# Changes to a minibinder against an Imm33 domain-containing protein

The target is an immunity protein Imm33 domain-containing protein from Paracidovorax.

Target sequence: MHPDRKVICEKYGSKYHEFLEELNVGVNIESLEMTPVYGVRINPASGTSGWYIWGGSYSEDEDFFKPIHGFHLVRKYPGLSKYLALAPGFKFIVDGDGYEDVWFDSSSLKRAGQSGAG

Starting binder sequence: QKLSQADFDIAIFFLLRKMTGKDSRSDFTVEDWEKAISILKEEREKAKGDPELVRLYDNAIRIYEERLEAKKKQ

Here is the predicted structure of the unmutated complex.
Amino acid sequence: MHPDRKVICEKYGSKYHEFLEELNVGVNIESLEMTPVYGVRINPASGTSGWYIWGGSYSEDEDFFKPIHGFHLVRKYPGLSKYLALAPGFKFIVDGDGYEDVWFDSSSLKRAGQSGAG
Amino acid sequence: QKLSQADFDIAIFFLLRKMTGKDSRSDFTVEDWEKAISILKEEREKAKGDPELVRLYDNAIRIYEERLEAKKKQ
């Protein structure tokens, strides 16, 4: 159990949706050094957590997001771990100065492009 | 180039952080939510010549009104 994940889910009114760290996340790794970091969880497909996470500006480029296992993300960016049990439909924005928002947006559950973030 | 929902959400995050001076939406009072909604409506009016941007503001306003109502019930 990750107590900080439960705390974030309770704080923002999300069901706890287990994040299995062996599942894939879609990440633009080089962008995560930028602020803010944005995340959205869509309905997961087989083998995926549903998470798409990046820093700075979003890109529609076909290979903007690359799959990595969740444990690589959590190891490299442990400050993001607390958001990862938010239910599909949830988004977060964070920066390194403690600013954060977390909210549900039903539009993130609609099939729109194929990236899942949009 | 089209403005994505994600880039819009990021822009709104910084705008409202600047205008309210608060670090987290969890610190917002009812009055803060009302101010945020008022700001979004003003920005929407400035964008009225751009239908895609108007749709992005309308989605944000809807979400913020839901969050205001949730706050009133606490």

All structures and binding effects here are computed rather than measured, so they may be mistaken.

## Arg62 to Asn

Changing the binder's Arg62 to Asn leaves computed binding about level. The arginine, in the third helix, only grazes target Asp105 and Ser106, and the shorter asparagine makes no lasting contact. This peripheral contact seems dispensable. The starting design remains the running best.

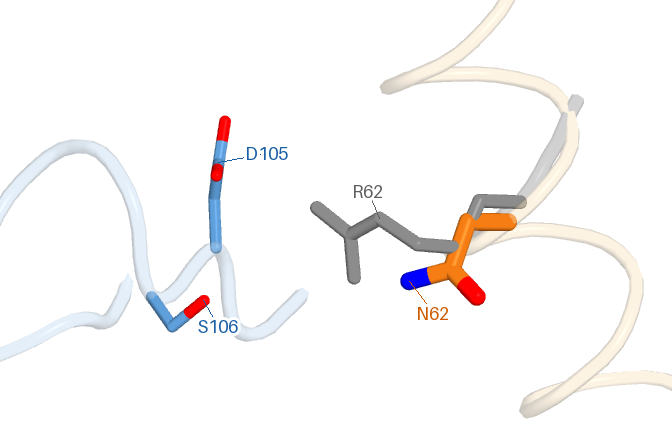
Binder Arg62 to Asn near target Asp105 and Ser106, with the old side chain gray, the new one orange and target residues blue. Each close-up shows one of several predicted models, with close polar atoms joined by dashes; a bond that most other predictions lack is treated as absent in the text.

## Gln5 to Asn

With Asn in place of Gln5, in the binder's first helix, the design scores below the running best. The glutamine only brushes target Lys91, yet the new complex cannot be modelled reliably. So faint a contact does not explain the drop, though asparagine generally suits helices less well. Gln5 stays.

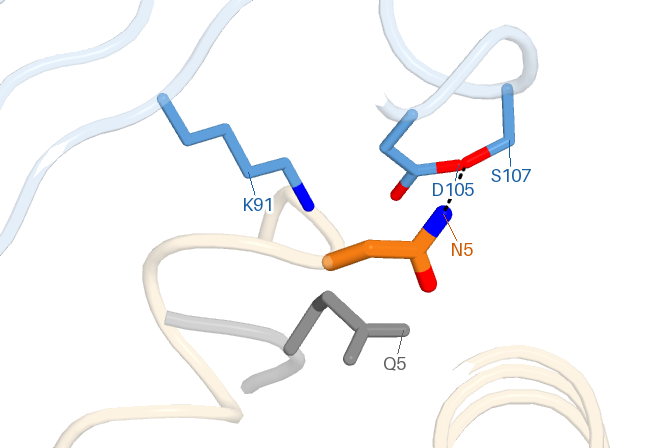
Binder Gln5 to Asn, with target Lys91, Asp105 and Ser107.

## Gln5 to Glu and Phe13 to Leu

When binder Gln5 becomes Glu and Phe13 becomes Leu, the modelled interface deteriorates. Phe13, in the first helix, lies against target Ile93, Tyr99, Glu100 and Asp101. Leucine may cover that surface less well, but the binder's placement is uncertain and either change could be responsible. Neither is kept.

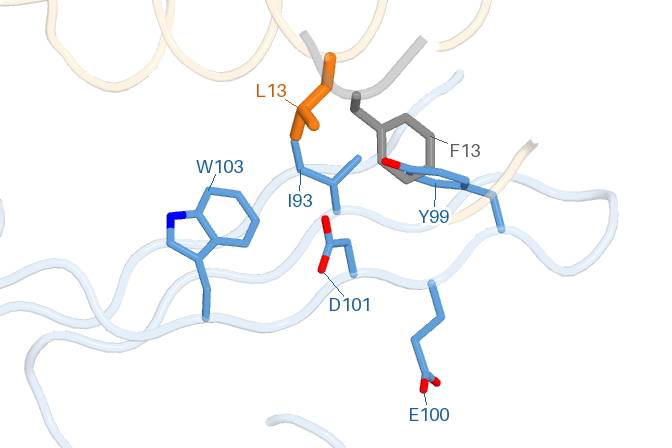
Binder Phe13 to Leu, with target Ile93, Tyr99, Glu100, Asp101 and Trp103.

## Asp23 to Lys, Arg25 to Met and Ser38 to Ala

This design changes binder Asp23 to Lys, Arg25 to Met and Ser38 to Ala, and computed binding goes up. In the loop after the first helix, Lys23 loses the aspartate's hydrogen bond to target Tyr99 but still leans on that residue and keeps a backbone bond to Glu100. Met25 gives up the arginine's salt bridge with target Asp101, stays against it, and adds its own backbone bond to Glu100. Binder Arg67 loses its hydrogen bond to the target's Val102 backbone.

Position 38, in the second helix, has no lasting target contact, although alanine may steady the helix. The credit cannot be divided, and all three changes enter the running best.

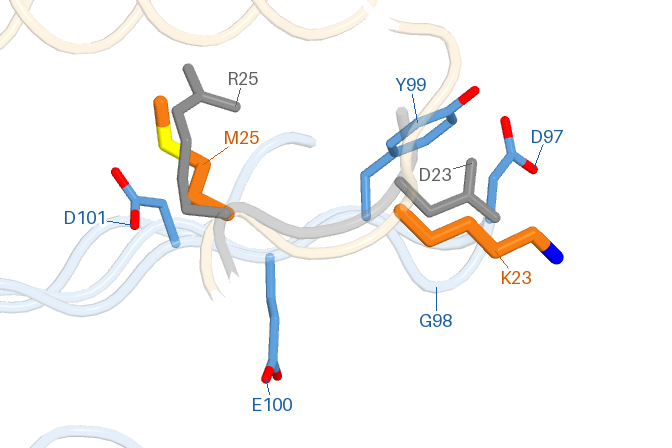
Binder Asp23 to Lys and Arg25 to Met, with target Asp97, Gly98, Tyr99, Glu100 and Asp101.

## Phe13 to Tyr

Tyr in place of binder Phe13 scores about the same as the running best. The ring still meets target Ile93 and Tyr99, but trades Glu100 and Asp101 for Pro36 and Asp95, hydrogen bonding to the latter. Binder Arg17 gains a salt bridge with target Asp97, while binder Asp7 and Ser24 lose hydrogen bonds to target Tyr58 and Tyr12. Gains and losses seem to cancel, and Phe13 stays.

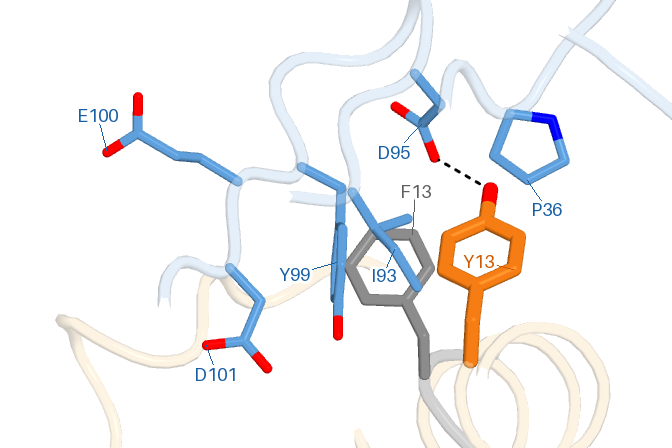
Binder Phe13 to Tyr, with target Pro36, Ile93, Asp95, Tyr99, Glu100 and Asp101.

## Phe13 to Lys

Changing binder Phe13 to Lys sends computed binding sharply down, and no dependable arrangement of the complex emerges. Although target acids surround the site, a flexible, charged chain is probably a poor substitute for a ring covering target Ile93 and Tyr99. The change is dropped.

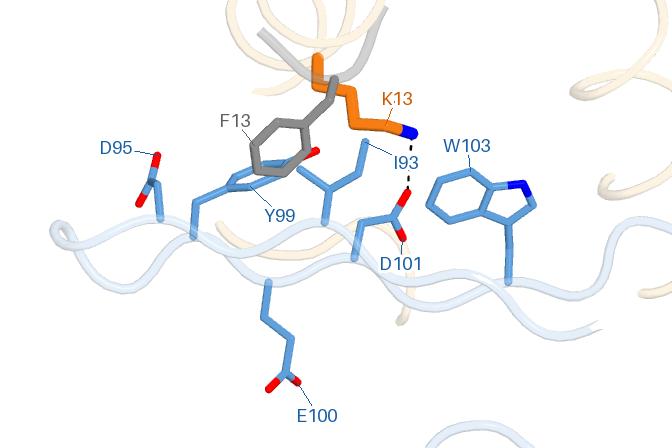
Binder Phe13 to Lys, with target Ile93, Asp95, Tyr99, Glu100, Asp101 and Trp103.

## Lys22 to Leu and Ser26 to Gly

With binder Lys22 changed to Leu and Ser26 to Gly, the modelled interface improves. Position 22 only skims target Tyr99 either way. Ser26 rested on target Tyr12, whereas Gly26 lightly meets Lys11, Tyr12 and Asp101.

Two salt bridges appear, from binder Asp27 to target Lys11 and from binder Arg17 to target Asp97. Binder Lys23 shifts its backbone bond from target Glu100 to Tyr99, and binder Ser24 loses its bond to target Tyr12. Glycine may let the loop settle differently, though this pair alone cannot show that. Both changes are carried forward.

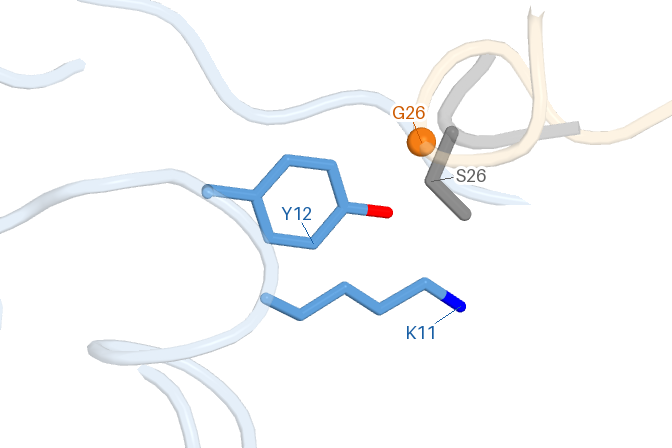
Binder Ser26 to Gly, with target Lys11 and Tyr12.

## Phe13 to His, Lys23 to Val and Ser24 to Met

A design with binder Phe13 changed to His, Lys23 to Val and Ser24 to Met scores below the running best. His13 keeps target Ile93 and Tyr99, reaches Trp103 and hydrogen bonds to Asp101, but leaves Asp95 and Glu100. Val23 lies against target Gly98 and Tyr99 with a backbone bond to Glu100, and position 24 moves from Tyr99 to Glu100. The smaller, more polar ring may be a cost, but no single change can be blamed. None is kept.

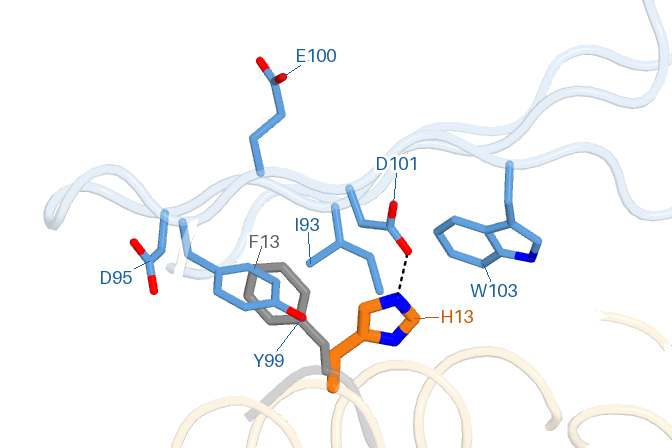
Binder Phe13 to His, with target Ile93, Asp95, Tyr99, Glu100, Asp101 and Trp103.

## Gly26 to Ser

Returning binder Gly26 to Ser brings computed binding down. Serine again rests on target Tyr12, and the salt bridge from binder Asp27 to target Lys11 disappears. This suggests that glycine contributed to the earlier gain, and it stays.

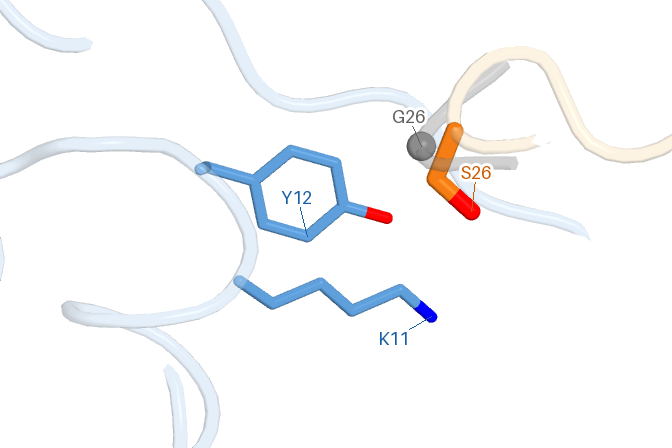
Binder Gly26 to Ser, with target Lys11 and Tyr12.

## Gly26 to Gln

The modelled interface deteriorates greatly when binder Gly26 becomes Gln. The glutamine hydrogen bonds to target Tyr12, and binder Asn59 gains a bond to target Asp105. However, binder Ile10 comes away from target Pro36, and binder Phe13 from Glu100 and Asp101. A side chain here seems to disturb the fit even along the first helix. Gly26 is retained.

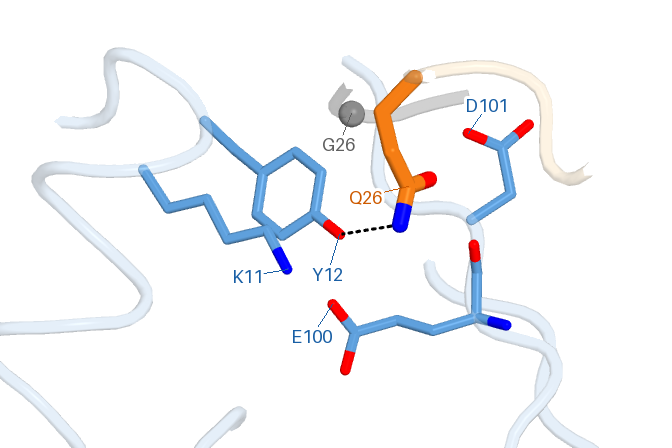
Binder Gly26 to Gln, with target Lys11, Tyr12, Glu100 and Asp101.

## Lys23 to Val

On its own, changing binder Lys23 to Val scores below the running best. The backbone hydrogen bond to target Tyr99 gives way to a glancing contact. Valine, branched close to the backbone, may suit this loop's shape poorly. It is not kept.

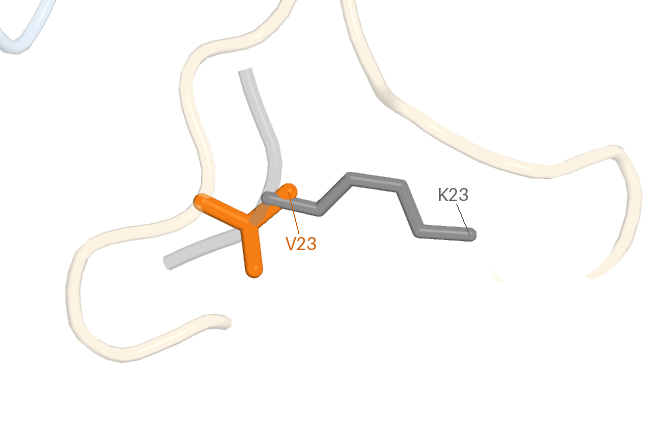
Binder Lys23 to Val, with no target residue near enough to be drawn.

## Phe14 to Asn and Gly26 to His

Computed binding goes down with binder Phe14 changed to Asn and Gly26 to His. Phe14, in the first helix, covered target Pro36 and Asp95, and asparagine holds on to neither. His26 leans on target Lys11, but binder Asp27 loses its salt bridge there, and binder Arg67 loses its bond to target Val102. Either change could do harm, and both are dropped.

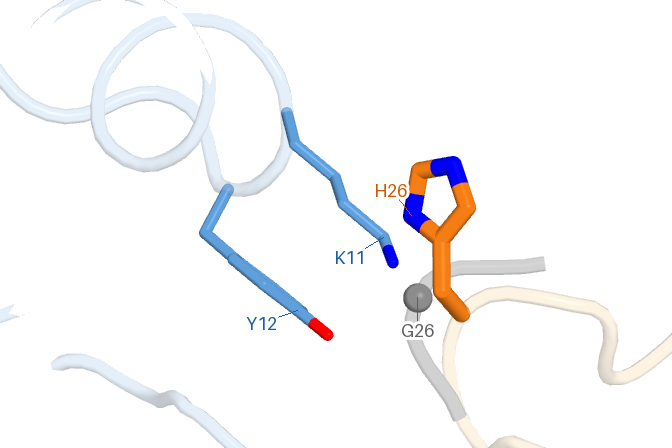
Binder Gly26 to His, with target Lys11 and Tyr12.

## Gly26 to Ala

Ala in place of binder Gly26 scores far below the running best. Its methyl group meets target Tyr12, and binder Asp27 again loses target Lys11. Since even this small side chain is costly, the loop may need glycine's backbone freedom or lack of bulk. The contacts do not explain why alanine fares worse than serine. Gly26 stays.

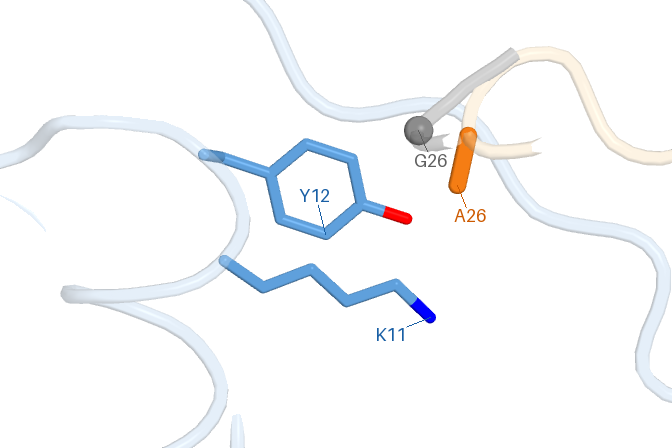
Binder Gly26 to Ala, with target Lys11 and Tyr12.

## Lys23 to Asp

Restoring Asp in place of binder Lys23 raises computed binding. The position loses its backbone bond to target Tyr99 and only brushes Gly98, Tyr99 and Glu100. Meanwhile, binder Phe13 gains a backbone hydrogen bond to target Tyr99, and binder Met25 settles against that residue. The benefit looks indirect, perhaps through loop shape, and suggests that lysine was not behind the earlier three-change gain. Asp23 joins the running best.

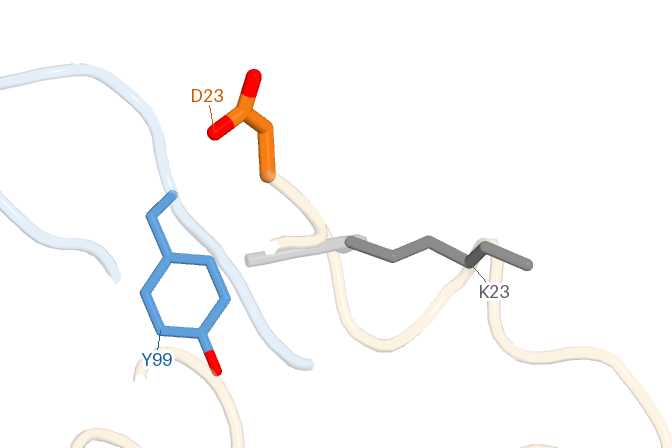
Binder Lys23 to Asp beside target Tyr99, with the old binder laid onto the new pose.

## Gly26 to Ser, with Asp23 present

Binder Gly26 to Ser, now alongside Asp23, again makes the modelled interface deteriorate. Serine presses on target Lys11 and Tyr12. Binder Asp27 loses its salt bridge, and binder Met25 loses both its contact with target Tyr99 and its backbone bond to Glu100. Glycine is favored with either residue at position 23, and it stays.

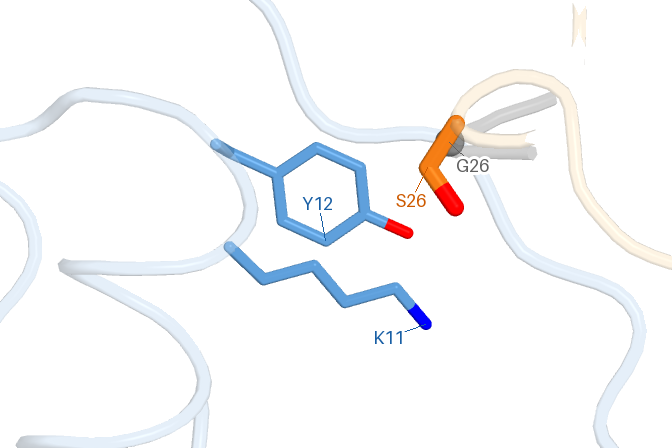
Binder Gly26 to Ser, with target Lys11 and Tyr12.

## Asp7 to Gln, Phe14 to Gly and Met25 to Leu

Changing binder Asp7 to Gln, Phe14 to Gly and Met25 to Leu lowers computed binding. Gln7, in the first helix, lacks the aspartate's hydrogen bond to the target's Tyr58 backbone. Gly14 abandons target Pro36 and Asp95 and may loosen the helix, while binder Phe13 and Arg17 lose backbone bonds to target Tyr99. Leu25 reproduces methionine's contacts, so the other changes are likelier causes, though neither is isolated. None is carried forward.

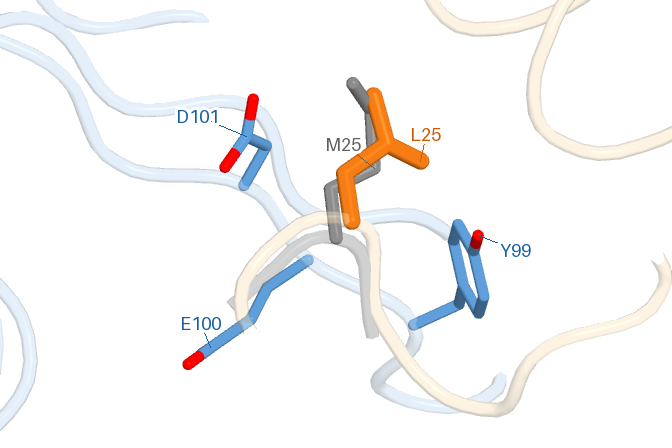
Binder Met25 to Leu, with target Tyr99, Glu100 and Asp101.

## Ser24 to Arg and Ile63 to Tyr

With binder Ser24 changed to Arg and Ile63 to Tyr, the design scores far below the running best. Ser24 lay lightly among target Lys11, Tyr12, Tyr99 and Glu100, and Ile63, in the third helix, rested against target Trp103 and Asp105. Both replacements are bulkier and might crowd these sites, but the new model is too uncertain to show it. Both are discarded.

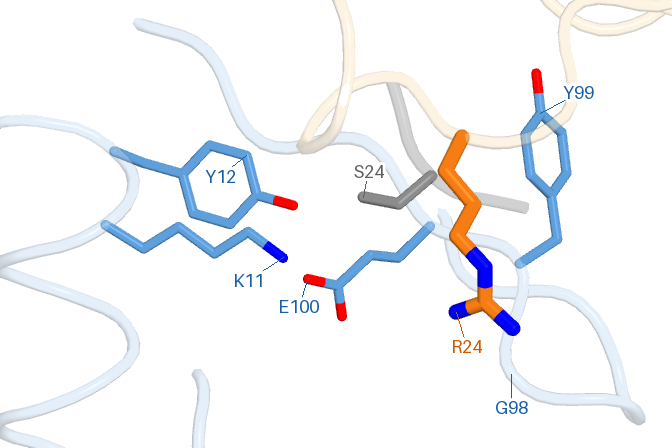
Binder Ser24 to Arg, with the variant laid onto the earlier design's pose near target Lys11, Tyr12, Gly98, Tyr99 and Glu100.

## Leu22 to Lys

The modelled interface improves when binder Leu22 returns to Lys. Both residues only skim target Tyr99, and binder Ala6 no longer rests against target Ala117, so the contacts do not explain the gain. Lysine may simply suit a largely exposed loop position better. It enters the running best.

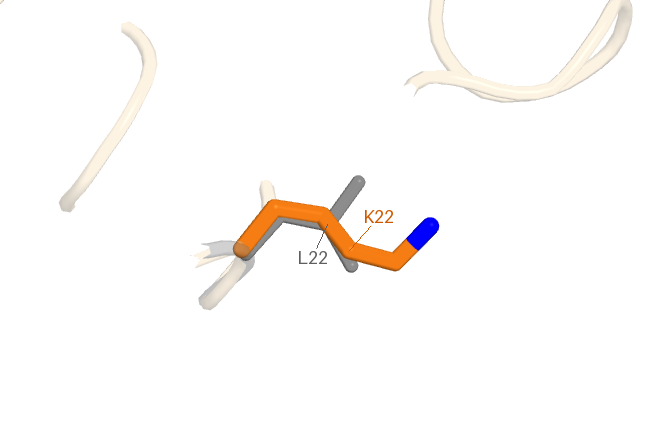
Binder Leu22 to Lys, with no target residue near enough to be drawn.

## Phe13 to Met, Leu16 to Ile and Met25 to Leu

Computed binding falls steeply with binder Phe13 changed to Met, Leu16 to Ile and Met25 to Leu. Met13 lies against target Pro36, Ile93 and Tyr99, but loses Glu100, Asp101 and the backbone bond to Tyr99. Ile16, in the same helix, loses a faint contact with target Tyr99, while Leu25 preserves methionine's contacts. Binder Phe14 leaves target Pro36 and Asp95, and binder Arg17 switches from target Asp97 to Asp95. Losing the ring is a plausible but unproven cause. None of these changes is kept.

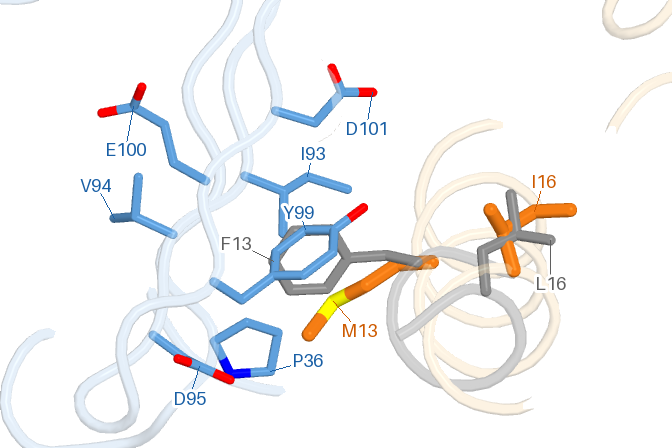
Binder Phe13 to Met and Leu16 to Ile, with target Pro36, Ile93, Val94, Asp95, Tyr99, Glu100 and Asp101.

## The overall best design

The best design is the one made by returning Leu22 to Lys. It differs from the start by Arg25 to Met, Ser26 to Gly and Ser38 to Ala, scores far above it, and has a confidently predicted interface.

Final binder sequence: QKLSQADFDIAIFFLLRKMTGKDSMGDFTVEDWEKAIAILKEEREKAKGDPELVRLYDNAIRIYEERLEAKKKQ

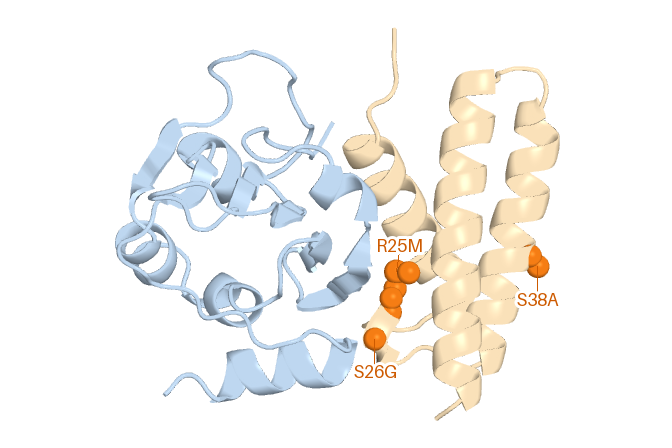
The final complex, with the target pale blue, the binder pale orange and side chains that differ from the start as orange spheres.

## What the predictions favor

The predictions favor a first helix with nonpolar side chains against the target. Binder position 13 prefers a large aromatic ring, Phe or Tyr, over target Ile93 and Tyr99. Binder Phe14 and Ile10 cover target Pro36, and binder Ala6 fits against target Tyr38, Trp54 and Tyr58. Polar contacts flank them: binder Asp7 bonds to the target's Tyr58 backbone, Asp9 to target Tyr38 and Lys91, and Arg17 to target Asp97. From the third helix, Ile63 and Arg67 meet target Trp103, and Arg67 pairs with target Asp101. Many of these positions are never varied alone, so their roles rest mainly on the modelled contacts.

In the binder's loop, the clearest preference is Gly26, accompanied by a salt bridge from Asp27 to target Lys11. Met25 lies over target Tyr99 and Asp101 and bonds through its backbone to Glu100. Lys22 and Asp23 are favored despite making little contact.

The predictions argue against any side chain tried at binder position 26, Lys at 13, Val at 23 and Asn at 5. Less certainly, they disfavor removing the ring at 14 or adding bulk at 24 and 63. A new hydrogen bond is a poor trade when the fit around it is lost.